The target was a DUF2490 domain-containing protein from unclassified Flavobacteriales, possibly a single domain of it: MKVNRNLLFILILLPFFCNSQVVSDAKLRAGATINKKLGDFEISLSPELRFDENISHLNKFYIEIGGKYKIIKGLSAKLNYRFDRNNDYETQNYDLNHRIDIGVSYKYKIQKFQIGVRTKIQSKTEQSRQSNPTFSRNKFSVRYKLNSSISPYTAYEFYYQFNDRQIINRNRFYLGIKLKVNSNSSIKGYYLYENKFNVINPKHNHIWAINYSIDI

The starting binder was a nanobody, numbered sequentially here: QVQLQESGGGLVQAGGSLRLSCAASGTLSKNYDAGWYRQAPGKERELVASIDYNGRTDYADSVKGRFTISRDNAKNTVYLQMNSLKPEDTAVYYCAVLDFTKNRIYGAKYYWGQGTQVTVSS

Backbone model:
């Protein structure tokens, strides 16, 4: 009862806030993740859609297949392959790209907090430049278990590029909420501020995202 | 440490051509990226062309096929050849250089020119 009134009040206010702060380059990500545990292994399938131009244009869609292995409590390794289609500026066609990444993550719980560190190496084909930019992506996160269903979180991530300039040229700040829907599913919504720097065309991106996750 | 001077702007009729030059005074490393930006009245500055230290180029969709960026490392000069000019190309054009040093992991230095006016009459 109280949750419904508070949710309604928040929903009424959202349009006023969003309308007053809409920018021309607002971006949206919407996706899902399906997980299956097989002992110490977990297999995942993750489709996602990405929109730009004030959510008016589909910029990218992809499917990602992943495998995760629990090394010890809190420590895991993950290997992902992503197949994506990106919008091409010139042809109105979507370019095909492939991405692979491998990484490790560590999570540590203390009371209601979960602290996370993840590092991965990522390489992706770029059709237009005939190159494979390769990054180290290093993410630090804190999640707070407000109650059994609601966990706000924040994270910071930076990118180091190995090829060409060998320089840090991107960072990301995350602010979001994880909502447990039932024992095997959850919804994550977040805001992501992305800063691209040490490049000839530096950019600041404002990204809103929603992801539905289910364990089968 | 580096100053950029643009030249080659002016008034031209639609369909005409101009060549912009950006000359650097001072010492640039051989490891720099360069670009040309433009800003029309009442609009935000936009990147129209870029060239990296390996000579790879990229162009905005609105100028692709009409503009060509090039560089002469011996003269530390960057060029923008603009053909088939349209009234929509009217803007102040700025040269930008991103200069990297071997000892800087976190940063490179951005240098900006003062700008040169390009006016395309119909």
């Amino acid at each position: 009862m109280k949750v419904n009134r508070n949710l309604l009040f928040i929903l009424i206010l959202l349009p006023f806030f969003c309308n007053s702060q809409v920018v021309s380059d607002a971006k949206l990500r919407a996706g899902a993740t399906i997980n299956k545990k097989l002992g110490d292994f977990e297999i995942s399938l993750s489709p996602e859609l990405r929109f730009d131009e004030n959510i008016s244009h589909l910029n990218k869609f992809y499917i990602e297949i992943g495998g995760k292995y629990k090394i010890i409590k809190g420590l895991s390794a993950k290997l992902n392959y992503r197949f994506d289609r990106n919008n091409d500026y010139e042809t109105q066609n979507y370019d095909l790209n492939h991405r692979i990444d491998i990484g490790v993550s560590y999570k540590y719980k203390i009371q209601k907090f979960q602290i996370g560190v993840r590092t991965k190496i990522q390489s992706k084909t770029e059709q237009s430049r005939q190159s494979n930019p390769t990054f180290s992506r290093n993410k630090f996160s804190v999640r707070y278990k407000l109650n059994s269903s609601i966990s706000p979180y924040t994270a910071y991530e930076f990118y180091y590029q190995f090829n060409d300039r060998q320089i840090i040229n991107r960072n990301r700040f995350y602010l979001g909420i994880k909502l447990k829907v039932n024992s095997n599913s959850s919804i994550k919504g977040y805001y992501l501020y992305e800063n691209k720097f040490n490049v000839i065309n530096p950019k600041h991106n404002h990204i809103w995202a929603i992801n539905y996750s289910i364990d089968i | 440490q580096v100053q950029l001077q643009e030249s080659g702007g002016g008034l031209v009729q639609a369909g005409g051509s101009l060549r912009l030059s950006c000359a650097a005074s001072g010492t640039l490393s051989k490891n720099y990226d360069a670009g040309w930006y433009r800003q029309a009245p009442g609009k935000e500055r936009e990147l129209v062309a870029s060239i990296d230290y390996n000579g790879r180029t990229d162009y905005a969709d609105s100028v692709k096929g009409r503009f060509t960026i090039s560089r002469d490392n011996a003269k530390n000069t960057v060029y923008l050849q603009m053909n088939s000019l349209k009234p929509e190309d009217t803007a102040v054009y700025y040269c930008a250089v991103l200069d990297f040093t071997k000892n800087r992991i976190y940063g490179a230095k951005y240098y900006w020119g003062q700008g040169t006016q390009v006016t395309v009459s119909s």

The site centred on two target loops, one bearing the charged Asp164 and Arg165, the other running from Asn198 through the hydrophobic Val199 and Ile200 to Pro202. It also included Arg129 on a helix, and Ile167 and Ile168 on a strand. All structures and outcomes came from a prediction model, and real binding may differ.

## Candidate 1

The mutations were asparagine 31 to tyrosine, aspartate 33 to methionine, alanine 96 to tryptophan and phenylalanine 100 to glutamine. Target Arg165 had bonded to the binder's Asn31 backbone, paired with Asp33 and rested against Phe100; Ala96 had grazed target Ile200. Predicted binding was greatly reduced, with no reliable pose. Stripping Arg165 of several partners was a plausible cause.

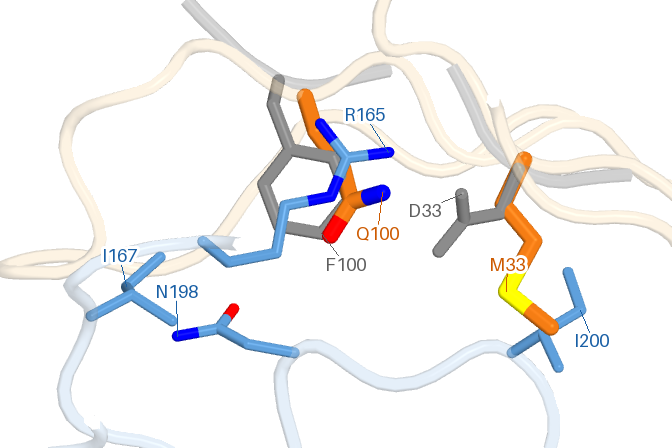
Phenylalanine 100 to glutamine and aspartate 33 to methionine, overlaid on the earlier pose near target Arg165 and Ile167, with old side chains gray, new ones orange and target residues blue. Throughout, dashed lines are the polar contacts of just the one model drawn; the discussion ignores those that don't recur across predictions.

## Candidate 2

Aspartates 33 and 52, salt-bridged to target Arg165 and Arg129 respectively, went to serine, and tyrosine 110, hydrogen-bonded to the target's Val199 backbone, went to phenylalanine. The candidate scored below the running best. It could not be placed confidently, perhaps because serine cannot balance an arginine's charge.

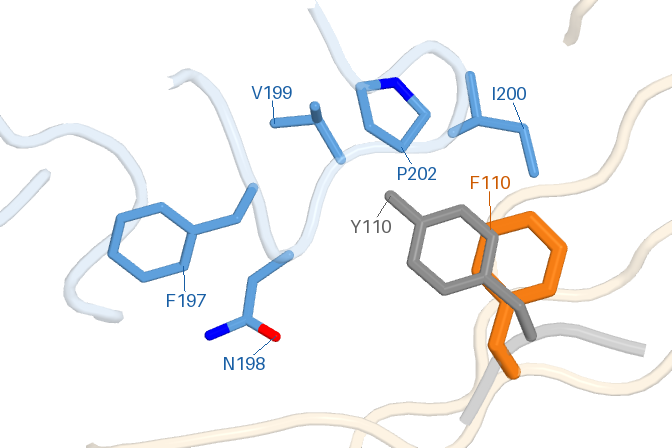
Tyrosine 110 to phenylalanine, beside target Val199 and Pro202.

## Candidate 3

Tyrosine 32 to leucine and aspartate 58 to tyrosine altered residues that only brushed target Arg165 and Arg129, respectively. The result was expected to be a weaker binder. Leu32 stayed peripheral and Tyr58 found no lasting partner, so the contacts explained little.

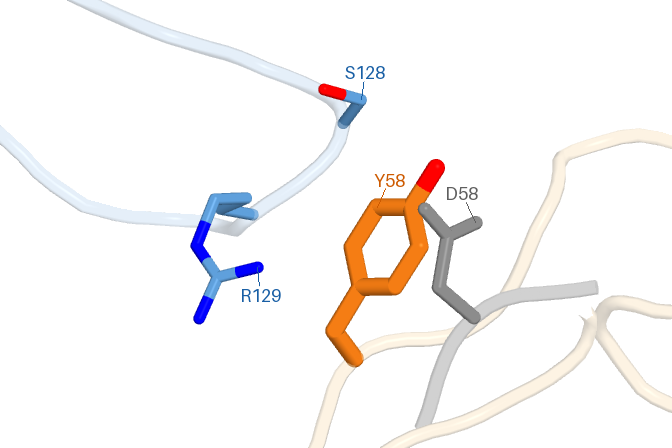
Aspartate 58 to tyrosine, near target Ser128 and Arg129.

## Candidate 4

This candidate combined aspartate 58 to serine, leucine 98 to tyrosine, glycine 107 to leucine and alanine 108 to arginine. Leu98 had lain against target residues 198 to 200, and the Ala108 backbone had bonded to target Asn198; the others made marginal contact. By the model, it was far less likely to bind. No dependable pose emerged, possibly because three larger side chains crowded the binder's CDR3 loop.

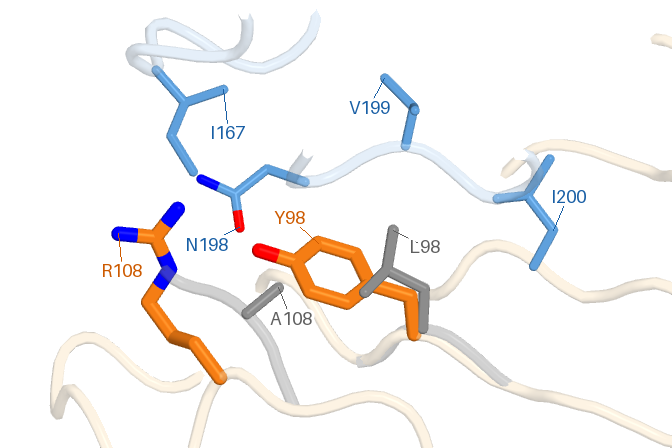
Leucine 98 to tyrosine and alanine 108 to arginine, overlaid on the earlier pose by target Asn198 and Ile200.

## Candidate 5

Aspartate 58 to tyrosine, near target Arg129, was paired with isoleucine 105 to leucine, at a position skimming target Ile167 and Ile168. Predicted binding was essentially unchanged, and neither was kept. Leu105 settled against target Tyr160 and Ile168, while Tyr58 again lacked a partner. This suggested that replacing Tyr32 had hurt candidate 3, unless Leu105 masked a cost here.

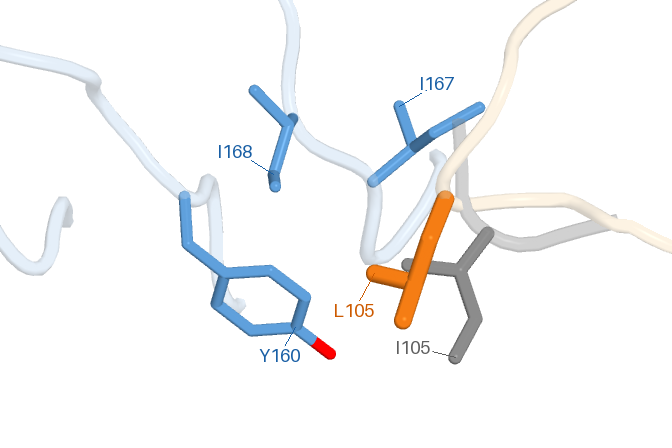
Isoleucine 105 to leucine, with target Tyr160, Ile167 and Ile168.

## Candidate 6

The mutations were tyrosine 32 to arginine, aspartate 52 to glutamine, arginine 56 to serine and threonine 57 to serine. Asp52 and Arg56 had formed salt bridges with target Arg129 and Asp164, respectively; the other two had little contact. This version was predicted to bind more weakly. Gln52 hydrogen-bonded to target Arg165 and Ser56 met Arg129, probably poor compensation for the lost charge pairing.

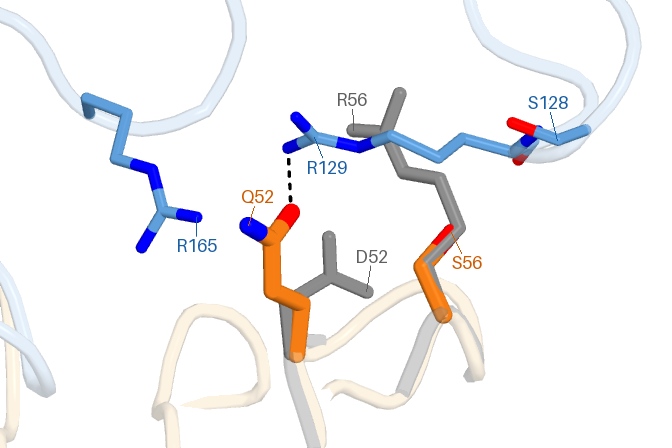
Arginine 56 to serine and aspartate 52 to glutamine near target Arg129 and Arg165, with the old binder overlaid on the new pose.

## Candidate 7

Aspartate 33 and tyrosine 53 went to glycine, aspartate 58 to asparagine and phenylalanine 100 to tryptophan. All but Asp58 had engaged target Arg165. The candidate scored far below the running best. Its placement was uncertain, but the lost salt bridge and a more flexible backbone may both have contributed.

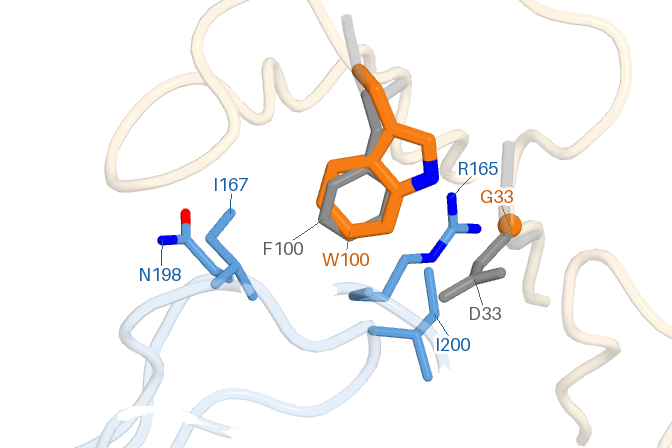
Phenylalanine 100 to tryptophan and aspartate 33 to glycine, overlaid on the earlier pose near target Arg165 and Ile167.

## Candidate 8

Arginine 56 to tyrosine accompanied phenylalanine 100 to tyrosine. Arg56 had paired with target Asp164 but sat near the like-charged Arg129; Phe100 had contacted target Arg165, Ile167 and Asn198. Predicted binding improved, making this the running best. Tyr56 lay against Arg129, while Tyr100 kept the Arg165 and Ile167 contacts and hydrogen-bonded to the Asn198 backbone. Relieved repulsion, the added hydroxyl or both could have helped.

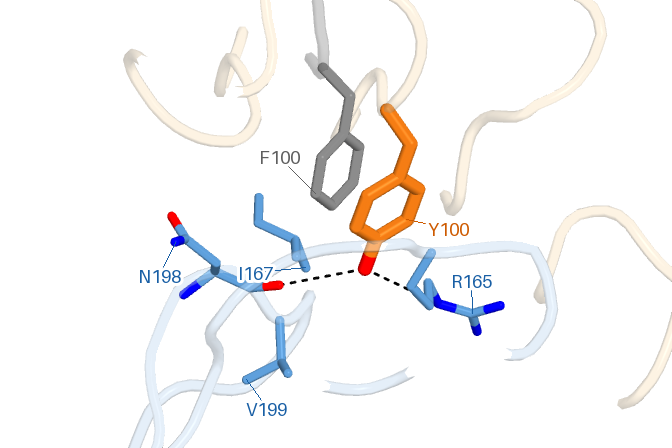
Phenylalanine 100 to tyrosine, among target Arg165, Ile167 and Asn198.

## Candidate 9

The mutations were asparagine 31 to arginine, tyrosine 53 to leucine, arginine 104 to asparagine and glycine 107 to arginine. In the running best, Asn31 lacked a steady partner, Tyr53 leaned on target Asp164 and Arg165, and the others grazed target Ile167. The candidate was predicted to bind more tightly, and all four were kept. Arg31 bonded to the backbone of Asp164 and Arg165, and Leu53 met Asp164. Binder Asp52 and Asn54 also gained bonds to that loop, suggesting a fuller polar network was responsible.

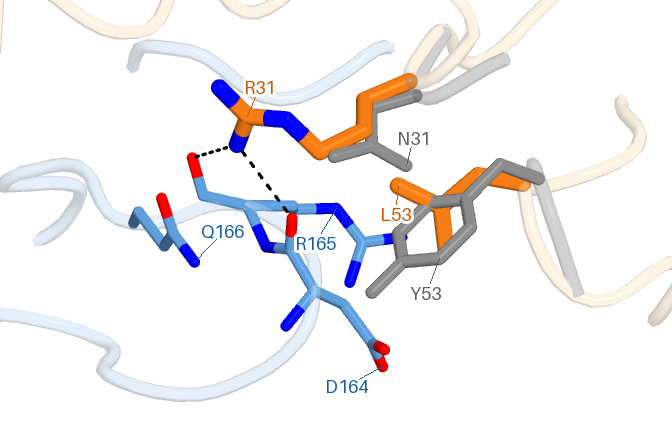
Tyrosine 53 to leucine and asparagine 31 to arginine by target Asp164 and Arg165, with the old binder overlaid on the new pose.

## Candidate 10

Leucine 53, resting on target Asp164, went to proline, and glycine 55, with no stable contact, went to aspartate. The candidate scored about level with the running best and was set aside. Pro53 preserved the contact and Asp55 made none, which probably explained the tolerance.

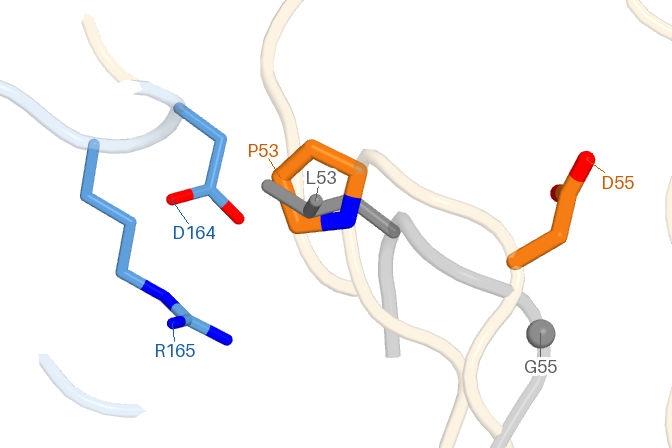
Leucine 53 to proline and glycine 55 to aspartate, near target Asp164 and Arg165.

## Candidate 11

Arginine 31 went to glutamine, leucine 98 to alanine, tyrosine 100 to arginine and isoleucine 105 to leucine. Together the old residues had touched both central target loops, plus Tyr160, Ile167 and Ile168. Predicted binding fell sharply, leaving no trustworthy pose. A positive charge at position 100, beside target Arg165, was one likely problem.

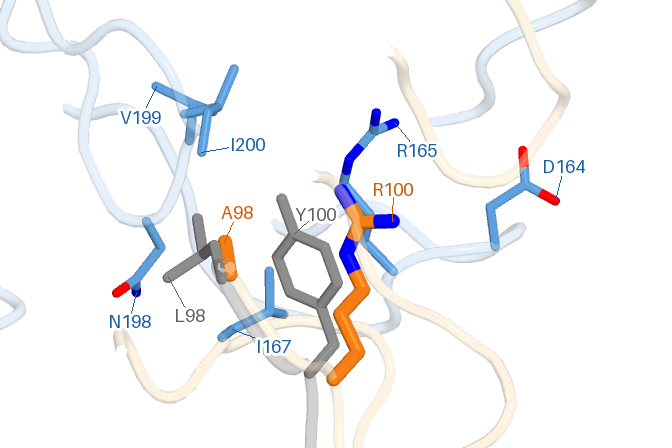
Tyrosine 100 to arginine and leucine 98 to alanine, overlaid on the earlier pose near target Arg165 and Ile200.

## Candidate 12

Serine 50 to methionine came with tyrosine 56 to threonine and aspartate 58 to tryptophan. Ser50 had brushed target Ile200, while Tyr56 lay against target Arg129 and Asp58 now formed a salt bridge with it. The model made this candidate less likely to bind. Met50 reached Ile200, but losing both Arg129 contacts apparently outweighed that.

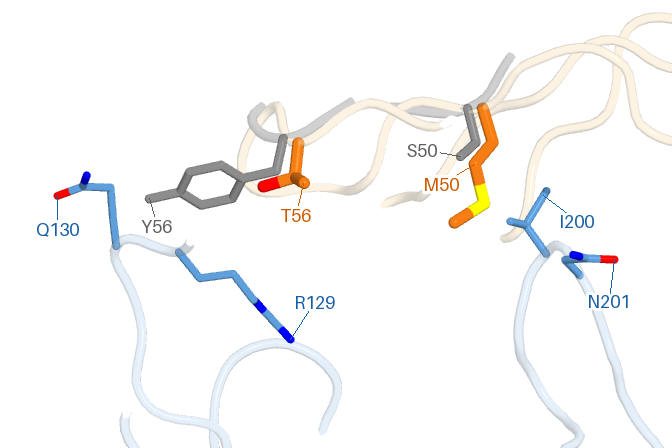
Tyrosine 56 to threonine and serine 50 to methionine, with target Arg129 and Ile200.

## Candidate 13

The mutations were aspartate 52 to proline, leucine 98 to arginine and arginine 107 to lysine. Asp52 had bridged target Arg129 and Arg165, Leu98 had covered target residues 198 to 200, and Arg107 was peripheral. A much weaker binder was predicted. Both salt bridges vanished and Arg98 retained only Ile200, a hydrophobic neighbour presumably ill suited to its charge.

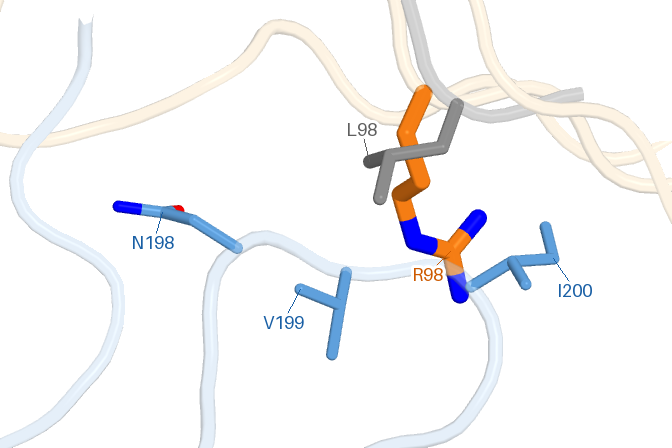
Leucine 98 to arginine, beside target Asn198, Val199 and Ile200.

## Candidate 14

Leucine 98 went to valine, tyrosine 106 to phenylalanine and tyrosine 110 to histidine. On the target, these had respectively touched residues 198 to 200, Ile168 and Asn198, and the Val199 backbone. The candidate scored above the running best and replaced it. Val98 contacted just Ile200, joined by binder Ser50; Phe106 kept its predecessor's contacts, and His110 lost the hydrogen bond. The contacts did not readily explain the gain.

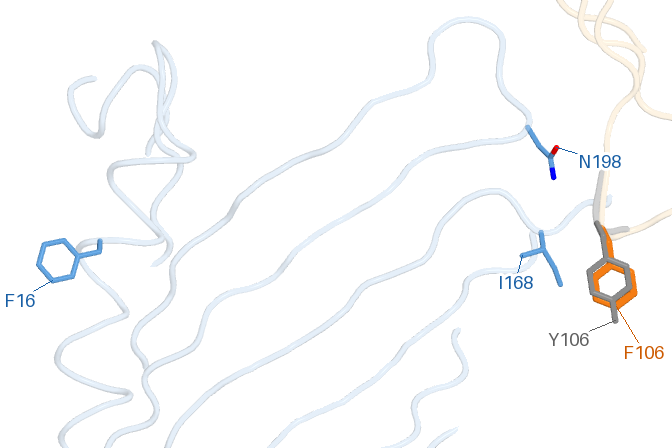
Tyrosine 106 to phenylalanine, near target Ile168 and Asn198.

## Candidate 15

Aspartate 52 to glutamate joined alanine 96 to phenylalanine, arginine 107 to asparagine and histidine 110 to arginine. Asp52 had paired with target Arg165; the rest made only glancing contact. Predicted binding was reduced. Glu52 bridged target Arg129 and Arg165, and Phe96 met Ile200, but binder Asn54 and Asp58 lost their bonds to the target. The longer acid may have disturbed its neighbours.

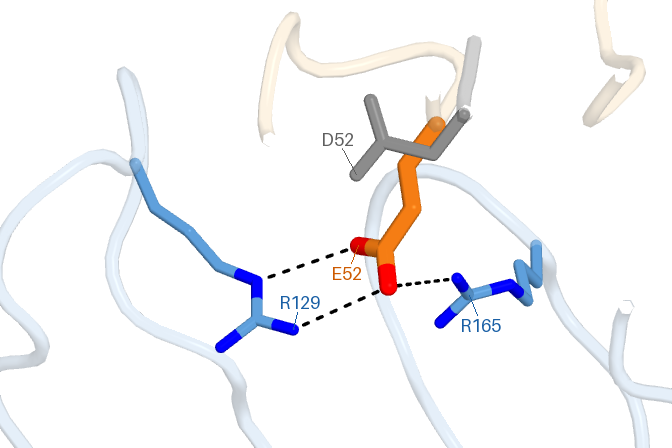
Aspartate 52 to glutamate, with target Arg129 and Arg165.

## What the predictions favored

Candidate 14 was the best overall, scoring far above the start with a confidently modelled interface. It also carried the mutations of candidates 8 and 9: QVQLQESGGGLVQAGGSLRLSCAASGTLSKRYDAGWYRQAPGKERELVASIDLNGYTDYADSVKGRFTISRDNAKNTVYLQMNSLKPEDTAVYYCAVVDYTKNNIFRAKHYWGQGTQVTVSS

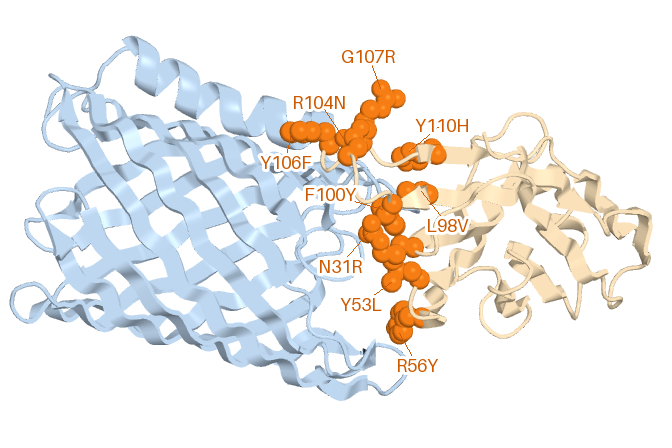
The final complex, with the target pale blue, the binder pale orange and mutated side chains as orange spheres.

The predictions favored aspartates at binder positions 33 and 52 facing target Arg165, with Arg31 and Asn54 hydrogen-bonding to the same loop and Tyr100 spanning both central loops. Target Arg129 suited an aromatic ring at 56 and an acid at 58. Target Ile200 suited a modest aliphatic residue at 98, with binder Tyr37 bonding to its backbone. Hydrophobic residues at 105 and 106 covered target Tyr160 and Ile168.

Combinations that removed the acids at 33 or 52, or put arginine at 98 or 100, tyrosine at 98 or an aromatic ring at 96, all scored lower. Because mutations always came in groups, these were patterns to avoid rather than proven individual effects.